The target was a glutaredoxin domain-containing protein from Chloroflexota, possibly a single domain of a longer chain, and the binder was a nanobody.

Target sequence: MPNTEQPPADGVAIVYTHPTCGYCVLLKEDLSKDQIEYREIDVSKEPEKWSEVERLSGGDKITPVMVTATGEVEIGYKGIGCNYG

Starting nanobody: QVQLVESGGGLVQAGGSLRLSCAASGRTDSLAGTGWFRQAPGKEREFVAAIDSILGNTYYADSVKGRFTISRDNAKNTVYLQMNSLKPEDTAVYYCAAARIFRHGDYRAEYYDYWGQGTQVTVSS

Computed backbone of the complex, before any changes:
Amino acid sequence: MPNTEQPPADGVAIVYTHPTCGYCVLLKEDLSKDQIEYREIDVSKEPEKWSEVERLSGGDKITPVMVTATGEVEIGYKGIGCNYG
Amino acid sequence: QVQLVESGGGLVQAGGSLRLSCAASGRTDSLAGTGWFRQAPGKEREFVAAIDSILGNTYYADSVKGRFTISRDNAKNTVYLQMNSLKPEDTAVYYCAAARIFRHGDYRAEYYDYWGQGTQVTVSS
């Protein structure tokens, strides 16, 4: 199955993160270096957002998860994430 | 598709060493991590060690920590398991496995997409 989603309405990527996951930091650093605008959703501060993470990831409480400006869903940093399930 | 082929298993006396190899071929650029599992007769398959393909971080089951070392040779698309100070309890079929999504903190076998055929390691007392 293609790992896609409706593009974000404002064309800004969405990144779901958790403060204890170093791969989230690495992803954010890469996005900043590439000058890619994104909105961060910290699931430790908004725990209800775990349901969206699980939907996007196919059932995992994993971070980071990104929905790109074009609606592509990327799980993990280069495929590597932290599992909280 | 990815294919994994293990080699290096065999019979060894307790206290001895073996090095297992896992050669990967196919679309290996899609792999985020490679690991080793083992299964002894009558037991569930258990995690032994893993290495992520991006940062090279390594992870070990408590039962092998300090005795086993996982490593990777990127030029050969091969992952190794150096097994030292072998014990009869290490006797098992060892499987190489690879994952498209590597989940730090959760090394359950169902997260691995590709599996090798297994290689027997027998440690005699």
């Amino acid at each position: 199955m293609p790992n896609t989603e409706q593009p974000p309405a404002d064309g800004v990527a969405i990144v779901y993160t958790h403060p204890t996951c170093g791969y989230c930091v690495l992803l954010k650093e890469d996005l900043s270096k590439d000058q890619i605008e994104y909105r961060e959703i910290d699931v430790s501060k908004e725990p209800e957002k775990w349901s969206e993470v699980e939907r996007l990831s196919g059932g995992d409480k994993i971070t980071p998860v990104m929905v790109t400006a074009t609606g592509e869903v990327e799980i993990g940093y280069k495929g590597i994430g932290c599992n909280y399930g | 598709q990815v294919q994994l082929v293990e080699s290096g298993g065999g019979l060894v006396q307790a206290g001895g060493s073996l090095r297992l190899s896992c050669a990967a071929s196919g679309r290996t650029d899609s792999l985020a991590g490679t690991g080793w599992f083992r299964q002894a007769p009558g037991k569930e398959r258990e995690f032994v060690a893993a290495i992520d393909s991006i940062l090279g971080n390594t992870y070990y089951a408590d039962s092998v920590k300090g005795r086993f070392t996982i490593s990777r040779d990127n030029a050969k698309n091969t992952v190794y398991l150096q097994m030292n100070s072998l014990k009869p309890e290490d006797t098992a079929v060892y499987y190489c496995a690879a994952a498209r999504i590597f989940r730090h903190g959760d090394y359950r076998a169902e997260y691995y997409d590709y599996w090798g055929q297994g290689t027997q390691v027998t440690v005699s007392s």

The site comprised the target's helical residues Tyr23 and Leu26, strand residues Ile75, Ile80, Gly81, Cys82 and Asn83, and loop residues Asp60, Ile62, Tyr77, Lys78 and Gly79. Numbering runs sequentially along each chain, without an antibody scheme. Every structure and change in binding described here was computed, and none was measured.

At the start, the nanobody's CDR3 formed backbone hydrogen bonds with the target's Gly79, Gly81 and Asn83. CDR2 lay against Tyr23, Leu26, Lys78 and Ile80, while CDR1 touched Gly79. Each mutant was made from, and compared with, the best design so far, called the incumbent.

The first mutant changed isoleucine 54 to valine in CDR2 and tyrosine 111 to lysine in CDR3, and was far superior by the score. The smaller Val54 still rested on the target's Lys78 and Ile80. Tyr111 had only grazed the target's Asp60 and Asn83, whereas Lys111 formed a salt bridge with Asp60. That charge pairing was a plausible source of the gain, though this mutant could not separate the edits. Both were carried forward.

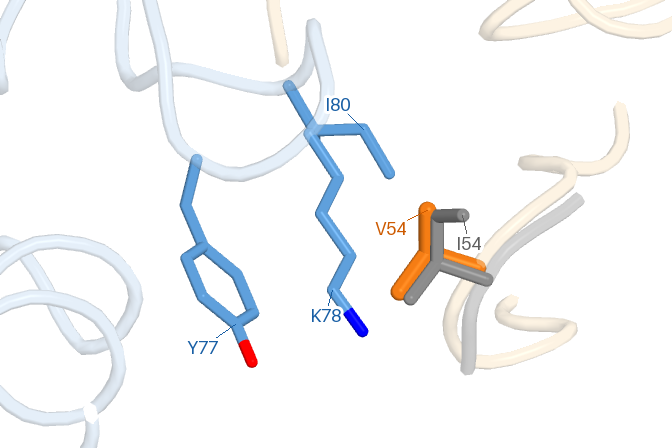
Isoleucine 54 to valine beside the target's Tyr77, Lys78 and Ile80, with the old side chain gray, the new one orange and target residues blue. The close-ups each come from a single predicted structure, whose polar contacts are dashed; the text counts only contacts that most of the models share.

Changing valine 54 to phenylalanine was predicted to weaken binding. The ring lay against the target's Tyr77 and Lys78 but gave up Ile80, and the neighboring binder residue Leu55 lost its hold on Tyr23 and Leu26. The extra bulk probably displaced this part of CDR2, and valine stayed.

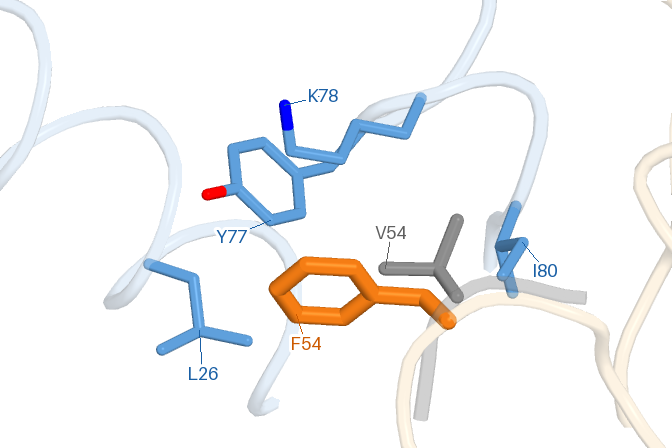
Valine 54 to phenylalanine, with the target's Leu26, Tyr77, Lys78 and Ile80.

Aspartate 52 to glutamate, also in CDR2, was predicted to improve binding. Aspartate had contacted only the target's Ile80. Glutamate, with the same charge and an extra methylene, kept that contact while also leaning on Tyr23 and hydrogen bonding to it. The added reach apparently outweighed Leu55 slipping off Tyr23 and the binder's Asp106 coming close to the like-charged Asp60. This mutant became the incumbent.

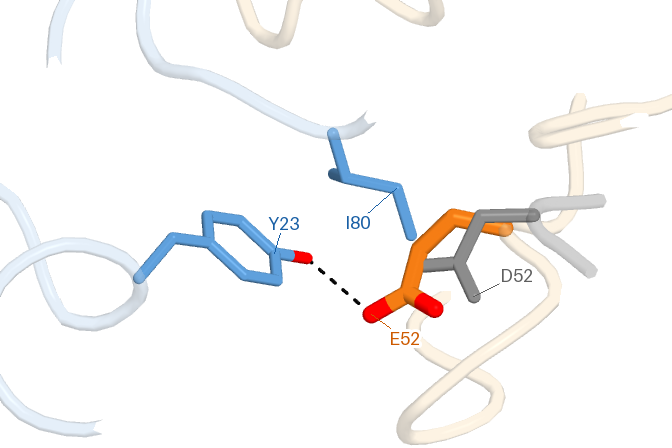
Aspartate 52 to glutamate, with the target's Tyr23 and Ile80.

With phenylalanine 102 to arginine in CDR3, the nanobody was far less likely to bind, by the model. Phe102 had set its ring on the target's Ile80 while its backbone bonded to Gly79 and Gly81. The mutant could not be placed reliably, so its contacts were unknown, but a charged side chain was presumably a poor substitute on that nonpolar surface. Phe102 was retained.

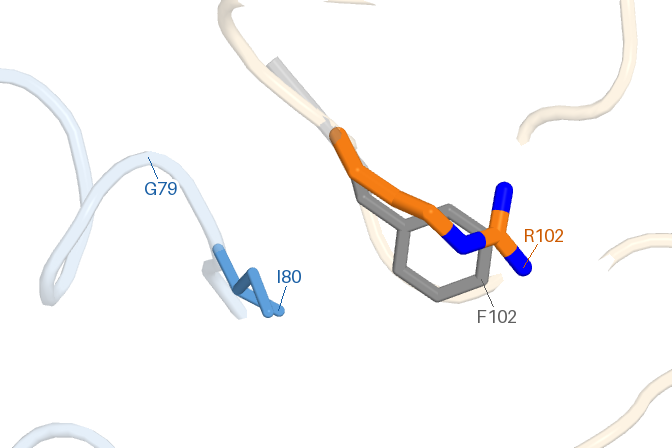
Phenylalanine 102 to arginine, with the target's Gly79 and Ile80.

The next mutant paired glutamate 52 to proline with serine 53 to glutamate, and was inferior by the score. Pro52 still touched the target's Ile80 but lost both the packing and the hydrogen bond with Tyr23. Position 53 merely brushed Ile80 before and after. Nearby, the binder's Val54 left Tyr77 and Lys78, and its Asn57 lost a hydrogen bond to Tyr23. CDR2 seemed to have loosened, though neither edit could be blamed alone, and both were dropped.

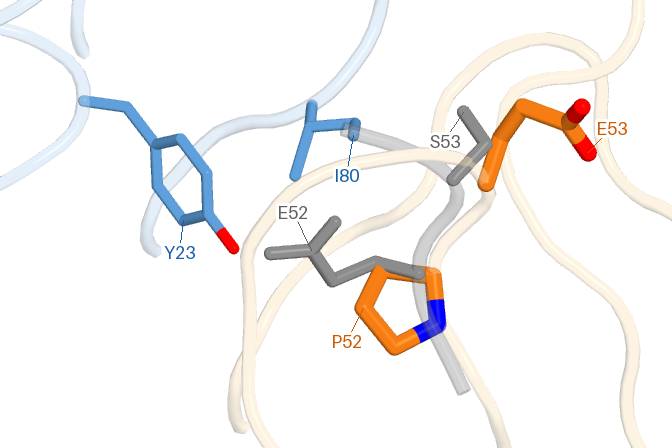
Glutamate 52 to proline and serine 53 to glutamate, with the target's Tyr23 and Ile80.

Histidine 104 to isoleucine, in CDR3, was predicted to strengthen binding greatly. Histidine had rested against the target's Cys82, with backbone hydrogen bonds to Gly81 and Asn83. Isoleucine preserved all of this and also nestled against Tyr23, Ile80 and Gly81. The binder's Val54 and Leu55 now met Tyr23 too, although Val54 left Tyr77, and the binder's Asn57 and Tyr59 lost hydrogen bonds to Tyr23. A nonpolar cluster around the target's tyrosine appeared to be worth more than those bonds, and Ile104 joined the incumbent.

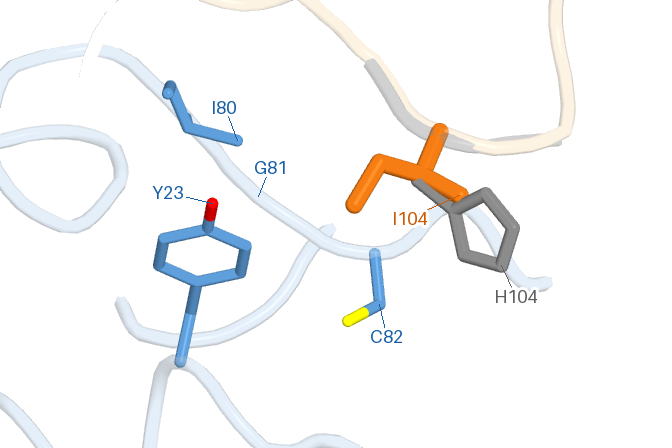
Histidine 104 to isoleucine, with the target's Tyr23, Ile80, Gly81 and Cys82.

Further along CDR3, aspartate 106 to phenylalanine was expected to hurt badly. Asp106 had lain against the target's Asn83 and near Asp60, so removing its charge might have relieved a repulsion. Yet the mutant had no dependable binding geometry. The ring may have been too bulky, or the aspartate may have helped shape the loop; the contacts did not settle it. Asp106 stayed.

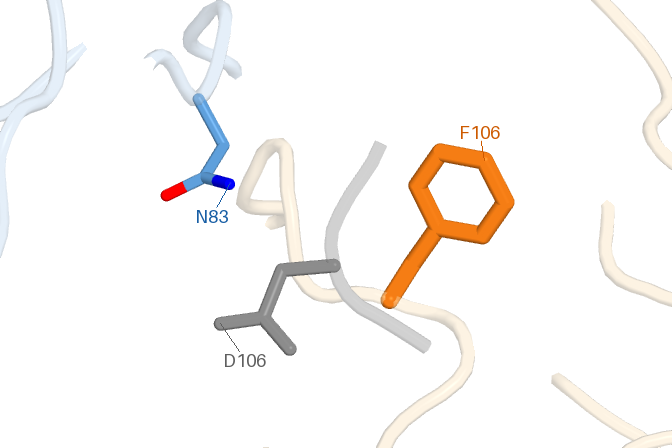
Aspartate 106 to phenylalanine near the target's Asn83, with the mutant laid onto the incumbent's pose.

Arginine 103 to histidine, in the same loop, left predicted binding about the same. Both side chains lay against the target's Asp60 and Ile62, but only arginine formed a salt bridge with Asp60. That bridge seemed dispensable, perhaps because the binder's Lys111 already paired with the same aspartate. With nothing gained, the incumbent kept its arginine.

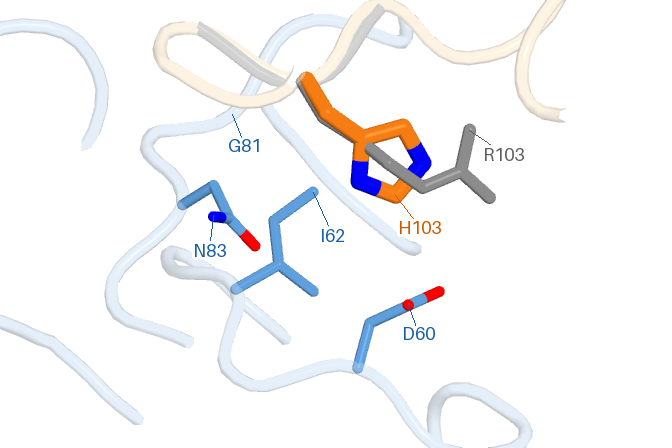
Arginine 103 to histidine, with the target's Asp60, Ile62, Gly81 and Asn83.

In CDR1, leucine 31 to isoleucine together with alanine 32 to serine scored level with the incumbent. Position 31 had no lasting contact with the target in either form. Ser32 kept alanine's contact with the target's Gly79 and added hydrogen bonds to the backbone of Lys78 and Gly79. Such bonds may earn little when they replace bonds to water. Neither edit was kept.

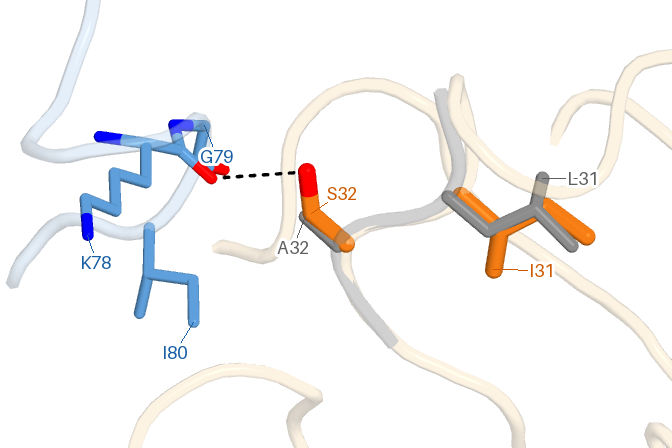
Alanine 32 to serine and leucine 31 to isoleucine, with the target's Lys78, Gly79 and Ile80.

Alanine 32 to phenylalanine was predicted to impair binding. The ring touched the target's Lys78 as well as Gly79, but the binder's Val54 shifted from Tyr23 to Tyr77, and Asn57 regained its hydrogen bond to Tyr23. A large residue here may have disturbed the nonpolar cluster, so alanine remained.

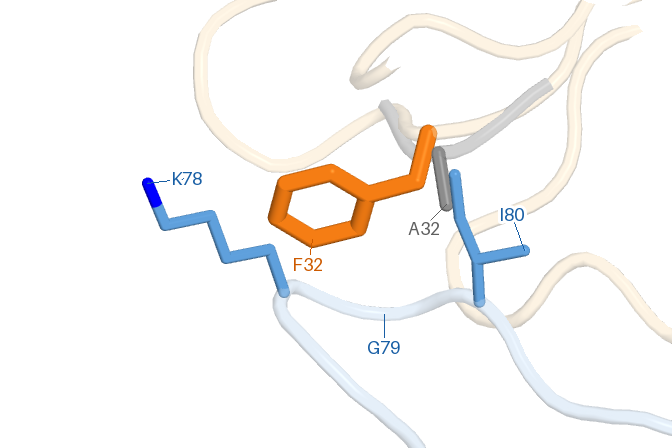
Alanine 32 to phenylalanine, with the target's Lys78, Gly79 and Ile80.

Isoleucine 101 to leucine, in CDR3, made no clear difference by the score. Isoleucine had contacted the target's Ile75, and leucine reached Ile62 and Gly79 as well. Either isomer seemed to cover this nonpolar spot adequately, and the edit was not adopted.

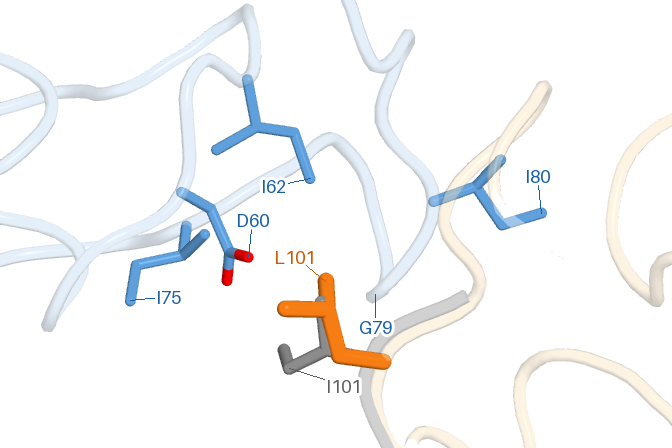
Isoleucine 101 to leucine, with the target's Asp60, Ile62, Ile75, Gly79 and Ile80.

Isoleucine 104 to serine made the nanobody less likely to bind, by the model. The backbone bonds to the target's Gly81 and Asn83 survived, but the packing against Tyr23, Ile80, Gly81 and Cys82 disappeared. The binder's Val54 again moved from Tyr23 to Tyr77, and Asn57 bonded to Tyr23. Histidine, isoleucine and serine all made the same backbone bonds, which pointed to nonpolar side-chain contact as isoleucine's advantage. It was retained.

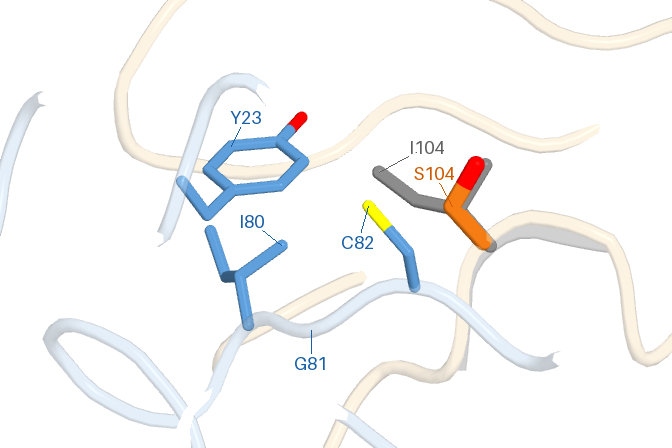
Isoleucine 104 to serine, with the target's Tyr23, Ile80, Gly81 and Cys82.

On its own, alanine 32 to serine was expected neither to help nor to hurt. Serine again touched the target's Gly79 and bonded to the backbone of Lys78 and Gly79, while the binder's Val54 picked up Tyr77. The new hydrogen bonds thus brought no evident benefit even without the edit at position 31, and the incumbent stood.

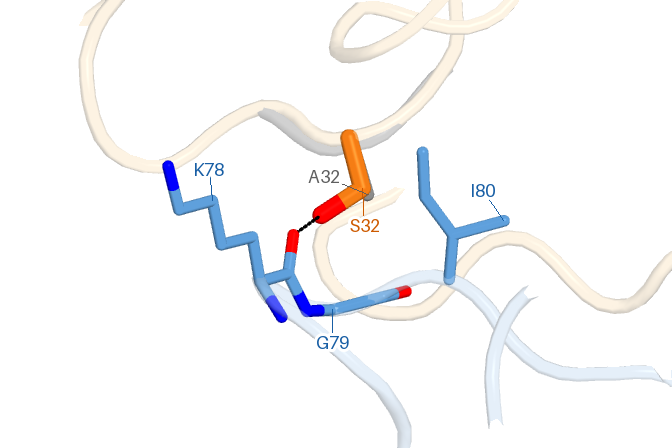
Alanine 32 to serine, with the target's Lys78, Gly79 and Ile80.

Glutamate 52 to arginine was predicted to weaken binding severely. Glutamate had fitted against the target's Tyr23 and Ile80 and hydrogen bonded to the tyrosine, whereas the model found no convincing placement for the mutant. Arginine's greater length, its opposite charge or both could have been responsible. Glu52 stayed.

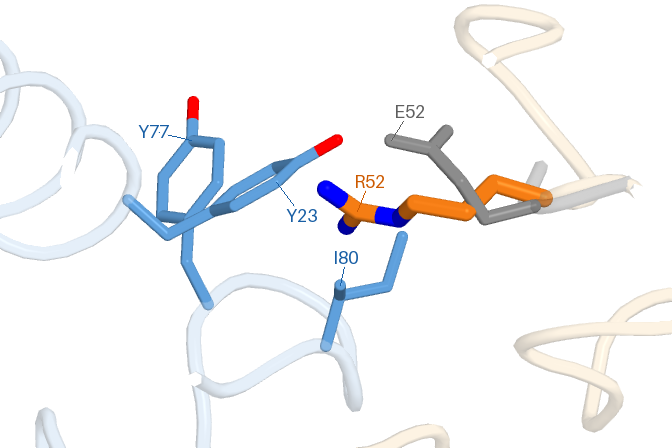
Glutamate 52 to arginine near the target's Tyr23, Tyr77 and Ile80, with the mutant laid onto the incumbent's pose.

Lysine 111 to tyrosine, which restored the starting residue, was inferior by the score. The salt bridge with the target's Asp60 was lost, the tyrosine found no steady partner, and the nanobody sat differently on the target. This reversal suggested that lysine had contributed to the first mutant's gain, although it did not show whether Val54 had. Lys111 was kept.

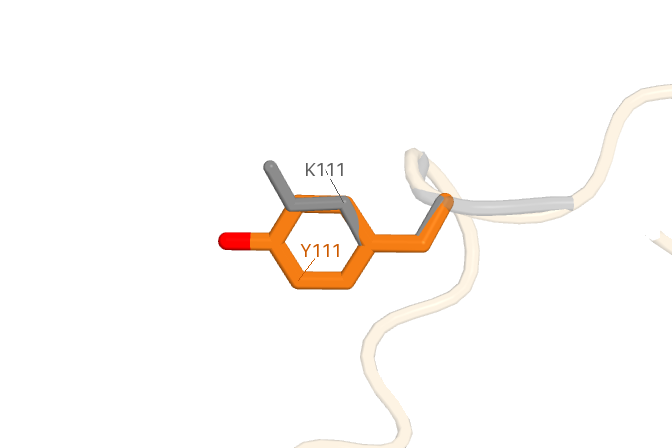
Lysine 111 to tyrosine, with the incumbent laid onto the mutant's pose and no target residue close enough to be drawn.

Phenylalanine 102 to asparagine, combined with arginine 103 to glutamine, was predicted to impair binding greatly. The edits removed the ring that had covered the target's Ile80 and the charge that had paired with Asp60, and no trustworthy complex emerged. The earlier single edits at these positions made the loss of Phe102 the likelier cause, but glutamine was never tested alone. Both edits were discarded.

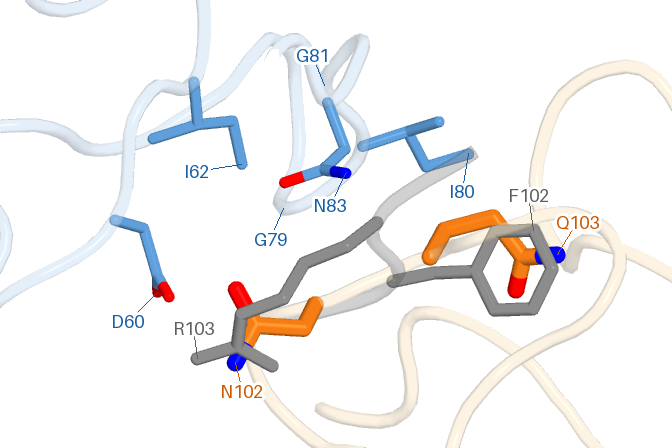
Arginine 103 to glutamine and phenylalanine 102 to asparagine near the target's Asp60, Ile62, Gly79, Ile80, Gly81 and Asn83, with the mutant laid onto the incumbent's pose.

The best design overall carried aspartate 52 to glutamate, isoleucine 54 to valine, histidine 104 to isoleucine and tyrosine 111 to lysine. It was far superior to the starting nanobody by the score, and its interface was predicted with confidence.

Final nanobody: QVQLVESGGGLVQAGGSLRLSCAASGRTDSLAGTGWFRQAPGKEREFVAAIESVLGNTYYADSVKGRFTISRDNAKNTVYLQMNSLKPEDTAVYYCAAARIFRIGDYRAEKYDYWGQGTQVTVSS

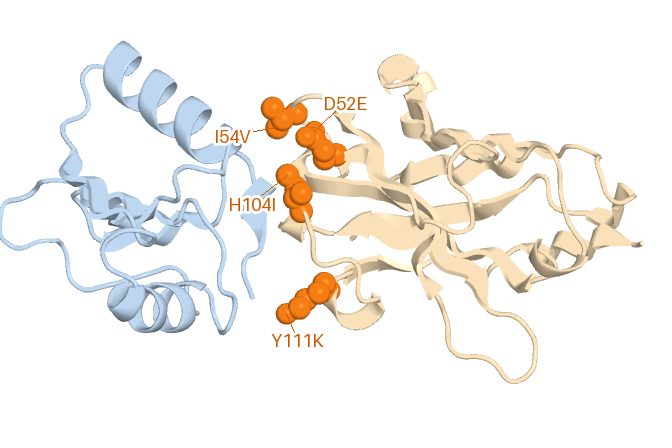
The whole final complex, with the target pale blue, the binder pale orange and the side chains that differ from the start as orange spheres.

For this target, the predictions favored a CDR3 whose backbone bonded to Gly79, Gly81 and Asn83, with the binder's Phe102 and Ile104 supplying nonpolar cover for the target's Ile80, Tyr23 and Cys82. In CDR2 they favored a glutamate at 52 to reach Tyr23, a compact aliphatic residue at 54, and Leu55 resting on Tyr23 and Leu26. The target's Asp60 was well served by the binder's Lys111, while binder position 103 accepted arginine or histidine, 101 isoleucine or leucine, and 32 alanine or serine. The predictions argued against phenylalanine at binder positions 32, 54 and 106, polar replacements at 102 and 104, arginine at 52, and proline at 52 combined with glutamate at 53.